Interviewer: The target is a GntR family transcriptional regulator from Clostridium: MIKIIFDSETPIYLQLKNEIIKAIARGELEDGESLPSIRDLSVDIGVNLHTINKAYNLLKDEGYLIIDRRKGAIVNIKKNSKEEFIKSIDEDIEVFVSSCICKGVSKNEINKIISDKYDFIKK

The starting antibody Fv is: VH: QVQLVQSGAEVKKPGASVKVSCKASGYSFSRLLINWMRQAPGQGLEWMGWILTKDRKTTYADKFQGRVTFTLDTSISTAYMELSRLRSDDTAVYYCARLIYDSRTGDSTEIWGQGTLVTVSS VL: DVVMTQSPLSLPVTLGQPASISCRSSQSPSKFFVDTLPHWYLQKPGQSPQLLIYEVSNRVSGVPDRFSGSGSGTDFTLKISRVEAEDVGVYYCMQLRALRRTFGQGTKLEIK

Predicted starting complex, target first:
């Protein structure tokens, strides 16, 4: 299950996108599983349909779901997308590492943080 | 650390208005979702609505729509609830409350103001 | 909208004995969104309400482990394994939907 924080700095569409990615990574949403309709989510959380649709379209564009006319939004992790993904984040990773260097975060320190995140999510 | 401190008790006549204050202290006022509830003497809790301090967006319970207004004074970290056209059955303790969610730990807690008694008598 | 129905409304209990309070919602919580899961509050005499249990079964930090919440679908229960004098007050269940709060009527727990 996912949680939305209405008084967060993070826009609701981005929270929804990020929480769905984390749920997939934790195995709480499996490949081939249907997501709720945008209408059902709108009724449950009190957020307009456009905001939910924006989150679902971002997830589709980033390779986490497909939109089926009959079944709605379905979790779909594109096979063999690893190389494309790694290439697509190259500049983002360079900026991130550069920020760590600027702030005095050592390679060992950031590697520890990343390792801890993998352990937390996969558990 | 974070507290909600409300204004003092008030006595009003039917037809008047009342404005209850709720001052937040301990941290930033810019991103709070503040709920308002009331409780008539010997009765249960009743939700009146909420205000989001970020953009002043409000939602009012249907029962109070048209009589209640939530406002803010961000310079003093204070939310206000104003109830108009008071009736004797508006006699109640009025509360502000805020749910706190820690996204790092998944823990939740909630802070309530101490309550403000509003008495409507003829 | 949501209607929350509590039972019993009055609950006299002998010290040291268990207590159980039921709450029924007119609408099931979302299967996807945790914020629609019911919460439990205690209002001690002369005090503001305080959150005891959030999202059905999670105790707020500092709440004794003799308090437990359970339930699914439309039916939810708060249990106290051994009632103590400090447990006296009015208990409320509450459900959020679309950020709207609906409280149950309250259950007044008192010592016989």
């Amino acid at each position: 299950m996912i949680k939305i924080i209405f008084d967060s700095e993070t826009p609701i569409y981005l929270q929804l996108k990020n929480e769905i990615i984390k749920a997939i990574a934790r195995g709480e949403l499996e490949d081939g599983e249907s997501l709720p309709s945008i209408r059902d989510l709108s009724v449950d959380i009190g957020v307009n349909l456009h905001t939910i649709n924006k989150a679902y379209n971002l997830l589709k564009d980033e390779g986490y779901l497909i939109i089926d006319r009959r079944k709605g939004a379905i979790v779909n992790i594109k096979k063999n997308s690893k190389e494309e993904f790694i290439k697509s984040i190259d500049e983002d990773i360079e900026v991130f590492v550069s920020s760590c260097i600027c702030k005095g975060v050592s390679k060992n320190e950031i590697n520890k943080i990343i390792s801890d995140k993998y352990d937390f999510i996969k558990k | 650390q974070v507290q909600l401190v409300q204004s003092g008790a008030e006595v009003k006549k039917p037809g008047a208005s009342v404005k209850v204050s709720c001052k937040a202290s301990g941290y930033s006022f810019s991103r709070l979702l503040i709920n308002w509830m009331r409780q008539a003497p010997g009765q249960g809790l009743e939700w009146m609505g909420w205000i989001l301090t970020k953009d002043r967006k409000t939602t009012y319970a249907d029962k109070f729509q048209g009589r209640v207004t939530f406002t803010l004074d961000t310079s003093i970290s204070t939310a206000y609830m104003e109830l108009s056209r008071l009736r004797s059955d508006d006699t109640a303790v009025y509360y502000c409350a805020r749910l706190i969610y820690d996204s790092r730990t998944g823990d939740s807690t909630e802070i309530w103001g101490q309550g403000t008694l509003v008495t409507v008598s003829s | 909208d949501v209607v929350m129905t509590q039972s019993p409304l009055s609950l006299p209990v002998t010290l040291g004995q268990p207590a159980s309070i039921s709450c029924r919602s007119s609408q099931s919580p979302s299967k996807f969104f945790v914020d629609t899961l019911p919460h439990w509050y205690l209002q001690k005499p002369g005090q503001s309400p305080q959150l005891l249990i959030y999202e059905v079964s999670n105790r707020v930090s500092g709440v004794p482990d003799r308090f437990s919440g359970s339930g699914s679908g439309t039916d939810f229960t708060l249990k106290i394994s051994r009632v103590e004098a400090e447990d006296v007050g009015v208990y409320y269940c509450m459900q959020l939907r679309a950020l709207r709060r609906t409280f149950g009527q309250g259950t007044k727990l008192e010592i016989k």

Designer: All structures and outcomes here are a model's predictions, and none has been checked by experiment.

Interviewer: Numbering each chain sequentially, what does light L99M do? The leucine rests against target F6.

Designer: The variant is predicted to bind better and becomes the template. Methionine keeps target F6 and also reaches I45, so its longer, flexible side chain probably bridges these hydrophobic residues.

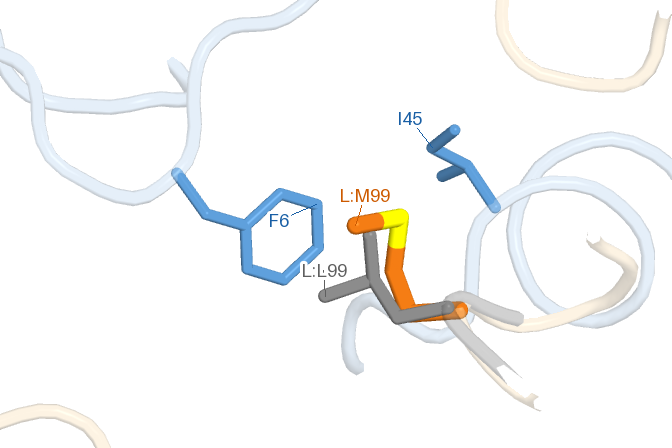
Light L99M is shown with the old side chain gray, the new one orange, and target F6 and I45 blue. Each close-up shows one of several predicted models, with close polar atoms joined by dashes; a bond that most other predictions lack is treated as absent in the text.

Interviewer: Light L37, in CDR-L1, has no steady target contact in this template. What about L37P?

Designer: It ranks far lower, and the model cannot place the antibody with confidence. Proline restricts the backbone and lacks an amide hydrogen, which may distort the loop.

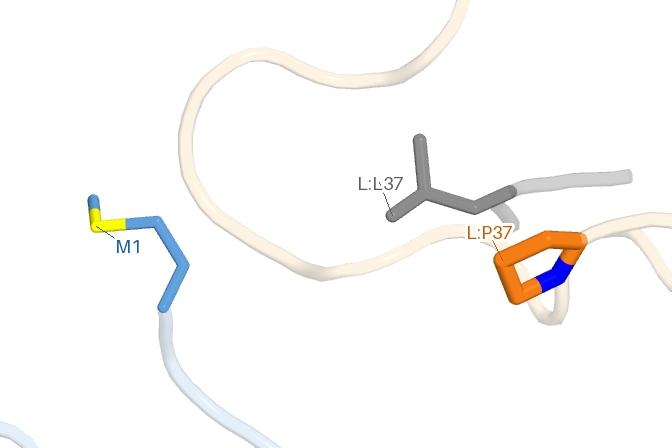
Light L37P is shown with target M1.

Interviewer: Light T36 only grazes target D44. How does T36N fare?

Designer: Predicted binding is about the same, so threonine stays. Asparagine hydrogen-bonds to the backbone of target D44, but light F33 loses target I2 and L41, perhaps cancelling the gain.

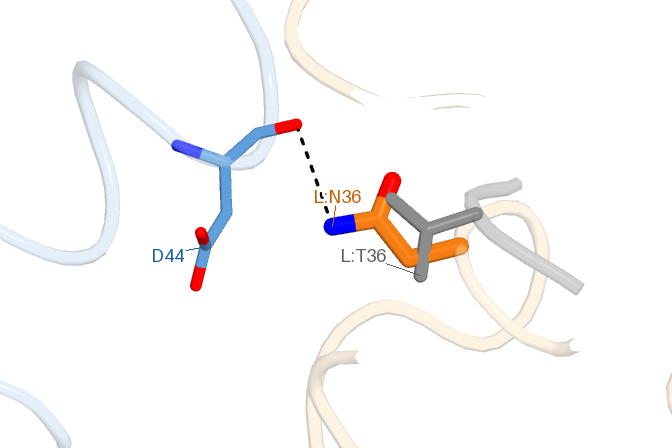
Light T36N is shown with target D44.

Interviewer: Light F33 lies against target I2, I4, L41, D44 and I45. What happens with F33G?

Designer: By the model, it is far less likely to bind, and no reliable pose emerges. Removing the ring probably leaves this largely hydrophobic patch unfilled, and glycine may also loosen the loop.

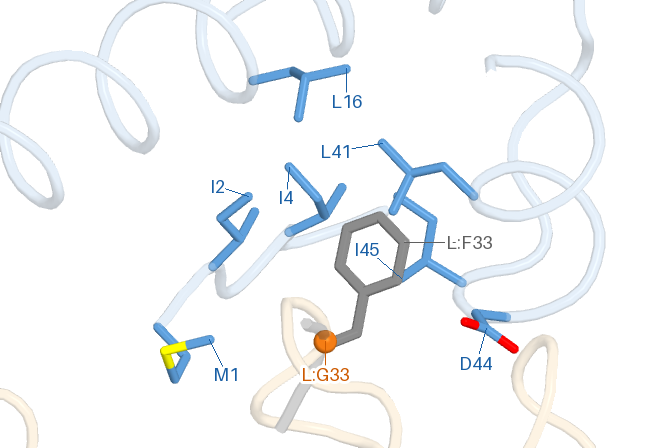
Light F33G is shown with target I2, I4, L41, D44 and I45.

Interviewer: Heavy R31 touches target S8 and E9, hydrogen-bonding to the S8 backbone. And R31Y?

Designer: It ranks about level, and arginine stays. Tyrosine touches the same residues without the hydrogen bond, suggesting that bond contributes little.

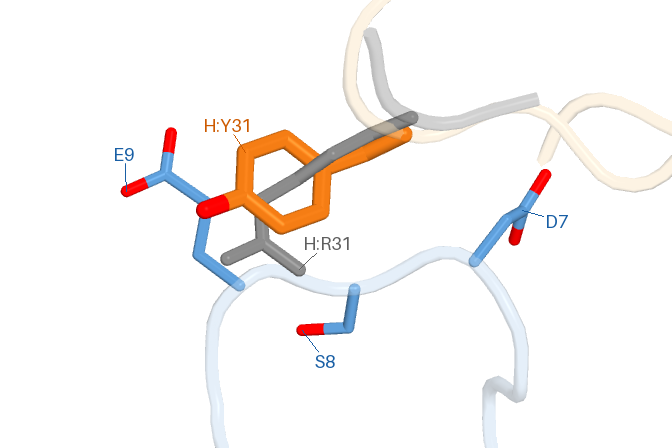
Heavy R31Y is shown with target D7, S8 and E9.

Interviewer: Light D35 contacts target K3 and I45 and hydrogen-bonds to the I4 backbone. What does D35V do?

Designer: Predicted binding hardly changes, so the template stands. Valine loses the bond and only brushes target I45, while light F33 gains target L16. Shedding a charge beside hydrophobic residues may offset the lost contacts.

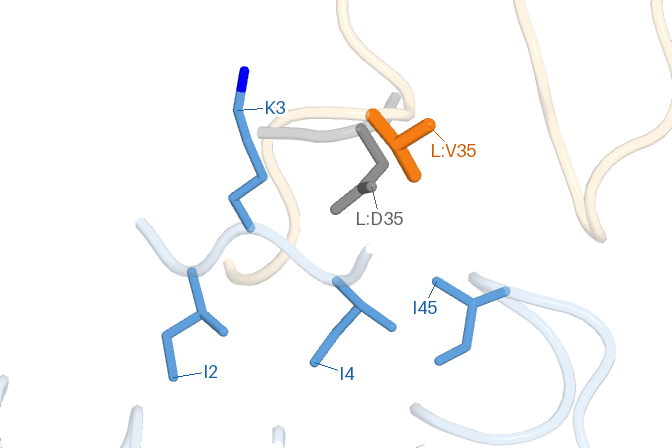
Light D35V is shown with target I2, K3, I4 and I45.

Interviewer: Light A98 shares a backbone-to-backbone hydrogen bond with target D44. How about A98R?

Designer: That variant is predicted to bind worse. The bond survives and arginine adds contact with target V43 and G46, so the contacts don't explain the drop. A long, charged side chain may be costly to accommodate here.

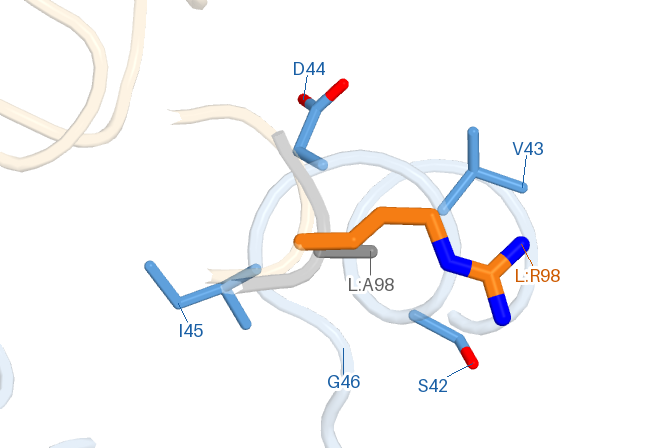
Light A98R is shown with target V43, D44 and G46.

Interviewer: Light S30 sits against target D44 and hydrogen-bonds to it. What follows from S30Y?

Designer: Predicted binding is much weaker. Tyrosine touches target P36, L41 and D44 but loses the hydrogen bond, and neighbouring loop contacts shift. The missing bond, the rigid ring's bulk, or both could be responsible.

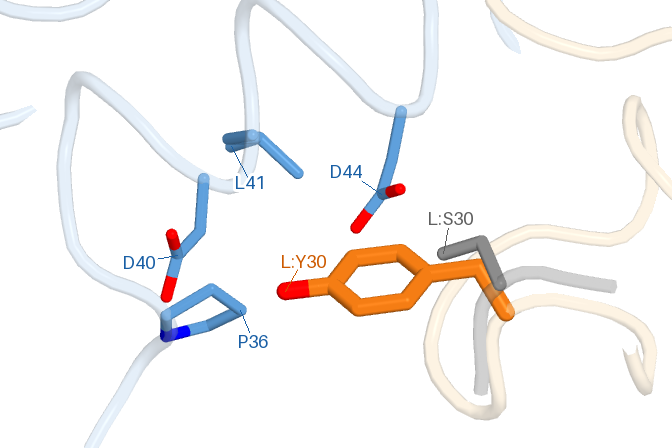
Light S30Y is shown with target P36, D40, L41 and D44.

Interviewer: And light S30Q, replacing that same serine at target D44?

Designer: It ranks alongside the template, which keeps serine. Glutamine reaches the same residues as tyrosine but preserves a hydrogen bond to target D44. Extra length seems tolerable when the side chain is flexible and still makes that bond.

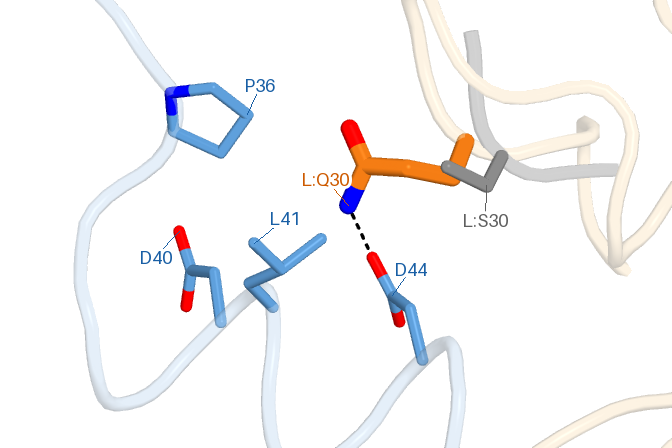
Light S30Q is shown with target P36, D40, L41 and D44.

Interviewer: What about light D35N, where aspartate meets target K3, I45 and the I4 backbone?

Designer: This variant ranks higher and becomes the template, carrying light L99M with it. Asparagine keeps those contacts, including the hydrogen bond, and adds packing against target I4, while light F33 gains target L16. Valine also removed the charge and brought that L16 contact, so the advantage probably lies in being neutral while retaining the bond and packing.

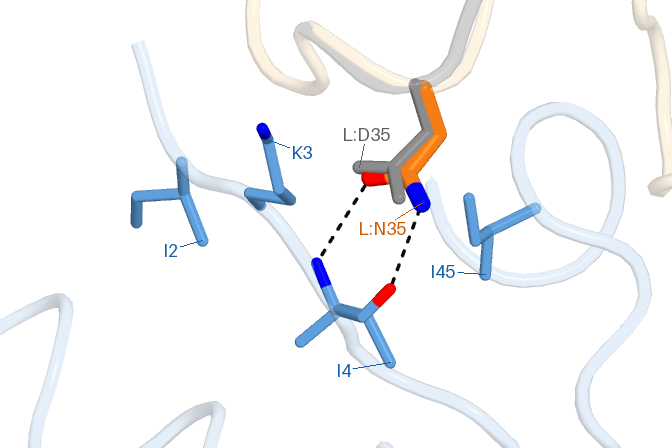
Light D35N is shown with target I2, K3, I4 and I45.

Interviewer: Light F33 now contacts target I2, I4, L16, L41, D44 and I45. What does F33E do?

Designer: It is predicted to bind far worse. Glutamate merely skims target M1, I2 and D44, and light N35 and M99 both lose target I45. As with glycine, the ring's packing is gone, and a negative charge likely suits neither the hydrophobic patch nor target D44.

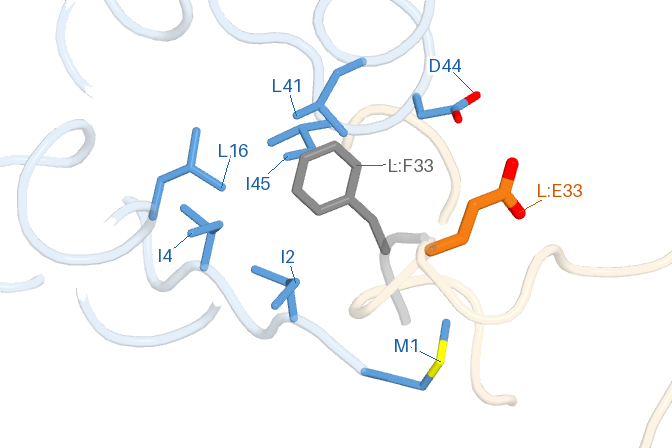
Light F33E is shown with target I2, I4, L16, L41, D44 and I45.

Interviewer: Heavy Y101, in CDR-H3, leans on target K3 and I5. How does Y101W compare?

Designer: It is about as likely to bind, by the model, and tyrosine stays. Tryptophan keeps target I5 but loses K3, so an aromatic ring against I5 may be enough.

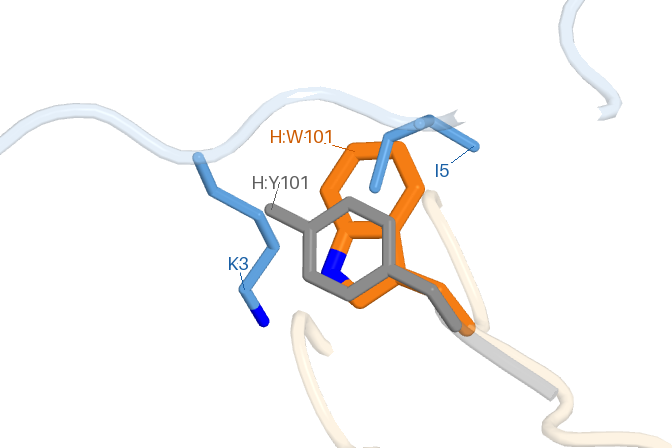
Heavy Y101W is shown with target K3 and I5.

Interviewer: What of light T36I, at the threonine that grazes target D44?

Designer: Predicted binding is weaker. Isoleucine settles against target D44, but light S30 loses its hydrogen bond and packing there, and light L37 loses target M1. Unlike polar asparagine, this hydrophobic substitution may displace a better partner for the aspartate.

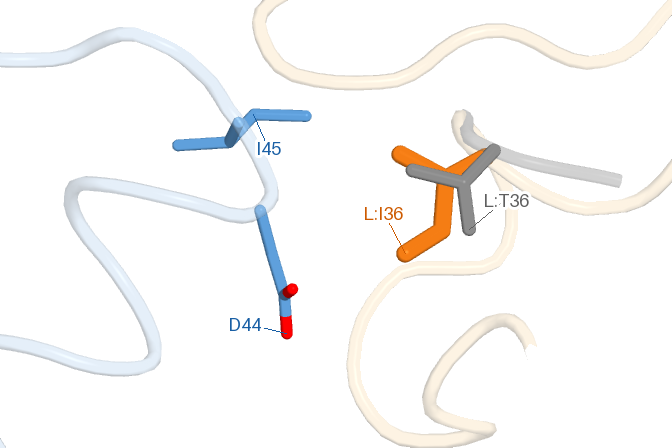
Light T36I is shown with target D44 and I45.

Interviewer: Light F32 pairs backbones with target I2 and touches I2, I20, P36 and L41. And F32Y?

Designer: The ranking is essentially unchanged, so phenylalanine stays. Tyrosine retains the backbone hydrogen bond and target P36 and L41, while losing packing on I2 and I20. The retained contacts may be the ones that matter more.

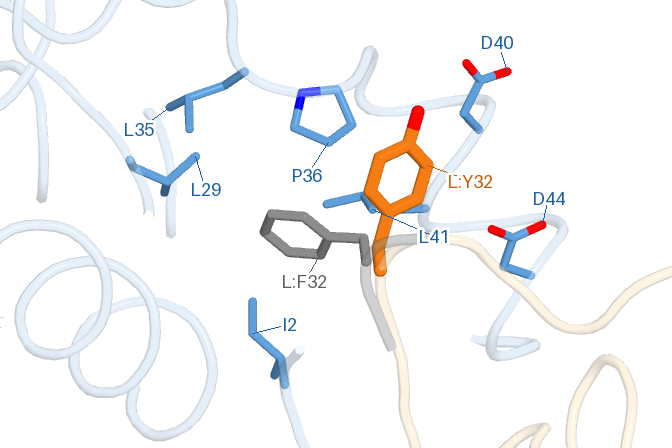
Light F32Y is shown with target I2, P36 and L41.

Interviewer: In this template, heavy R31 forms a salt bridge with target E9. What does R31N do?

Designer: Predicted binding is similar, and the template stands. Asparagine trades target E9 for contact with D7 and hydrogen bonds to the D7 and S8 backbones, apparently an even exchange.

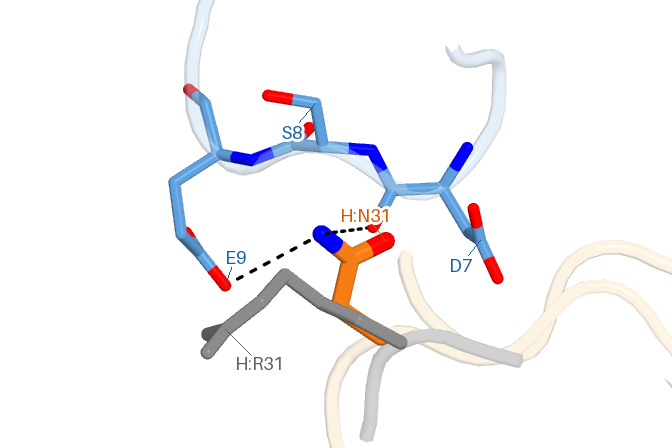
Heavy R31N is shown with target D7, S8 and E9.

Interviewer: And heavy R31K, at that same bridge to target E9?

Designer: It ranks about the same and is not carried forward. Lysine touches target E9 without a salt bridge. Taken with tyrosine and asparagine, this suggests a permissive position.

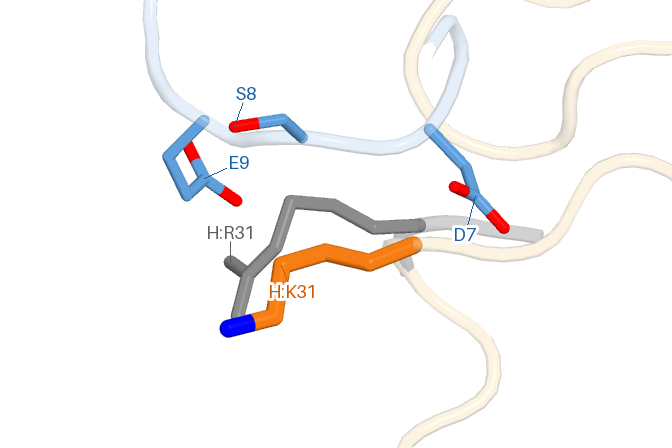
Heavy R31K is shown with target D7, S8 and E9.

Interviewer: Which variant ranks highest overall?

Designer: The template carrying light L99M and light D35N, which is predicted to bind far better than the start and has a confidently modelled interface: VH: QVQLVQSGAEVKKPGASVKVSCKASGYSFSRLLINWMRQAPGQGLEWMGWILTKDRKTTYADKFQGRVTFTLDTSISTAYMELSRLRSDDTAVYYCARLIYDSRTGDSTEIWGQGTLVTVSS VL: DVVMTQSPLSLPVTLGQPASISCRSSQSPSKFFVNTLPHWYLQKPGQSPQLLIYEVSNRVSGVPDRFSGSGSGTDFTLKISRVEAEDVGVYYCMQLRAMRRTFGQGTKLEIK

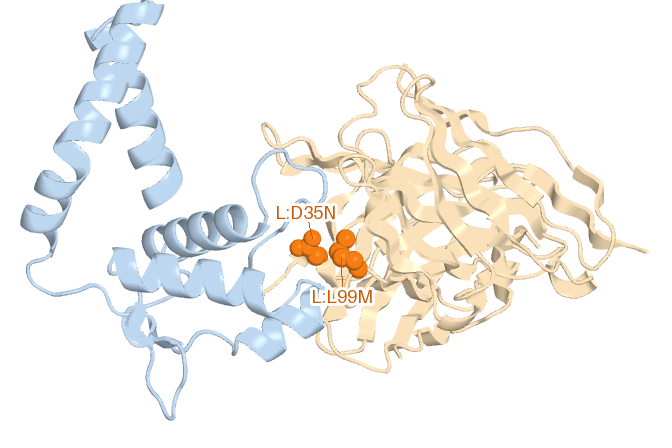
The whole final complex is shown with the target pale blue, the binder pale orange, and the side chains of light N35 and M99 as orange spheres.

Interviewer: What does this target want from a binder?

Designer: The predictions favor an interface centred on CDR-L1. They call for phenylalanine at light 33 against the hydrophobic patch of target I2, I4, L16, L41 and I45, and accept phenylalanine or tyrosine at light 32. They prefer neutral, hydrogen-bonding asparagine at light 35, and methionine at light 99 spanning target F6 and I45. Backbone bonds from light F32 and V34 hold target I2.

Around target D44, they favor polar partners: serine or glutamine at light 30, alongside the light R97 salt bridge and light A98 backbone bond. Light E55 pairs with target K3, and heavy R98 with target D7, though no substitution probes these salt bridges. Heavy 31 tolerates varied side chains, and heavy 101 takes tyrosine or tryptophan.

The predictions disfavor glycine or glutamate at light 33, proline at light 37 and tyrosine at light 30 most strongly, followed by isoleucine at light 36 and arginine at light 98. Those last three each touch more of the target than the residue they replace, so added contact alone is a poor guide.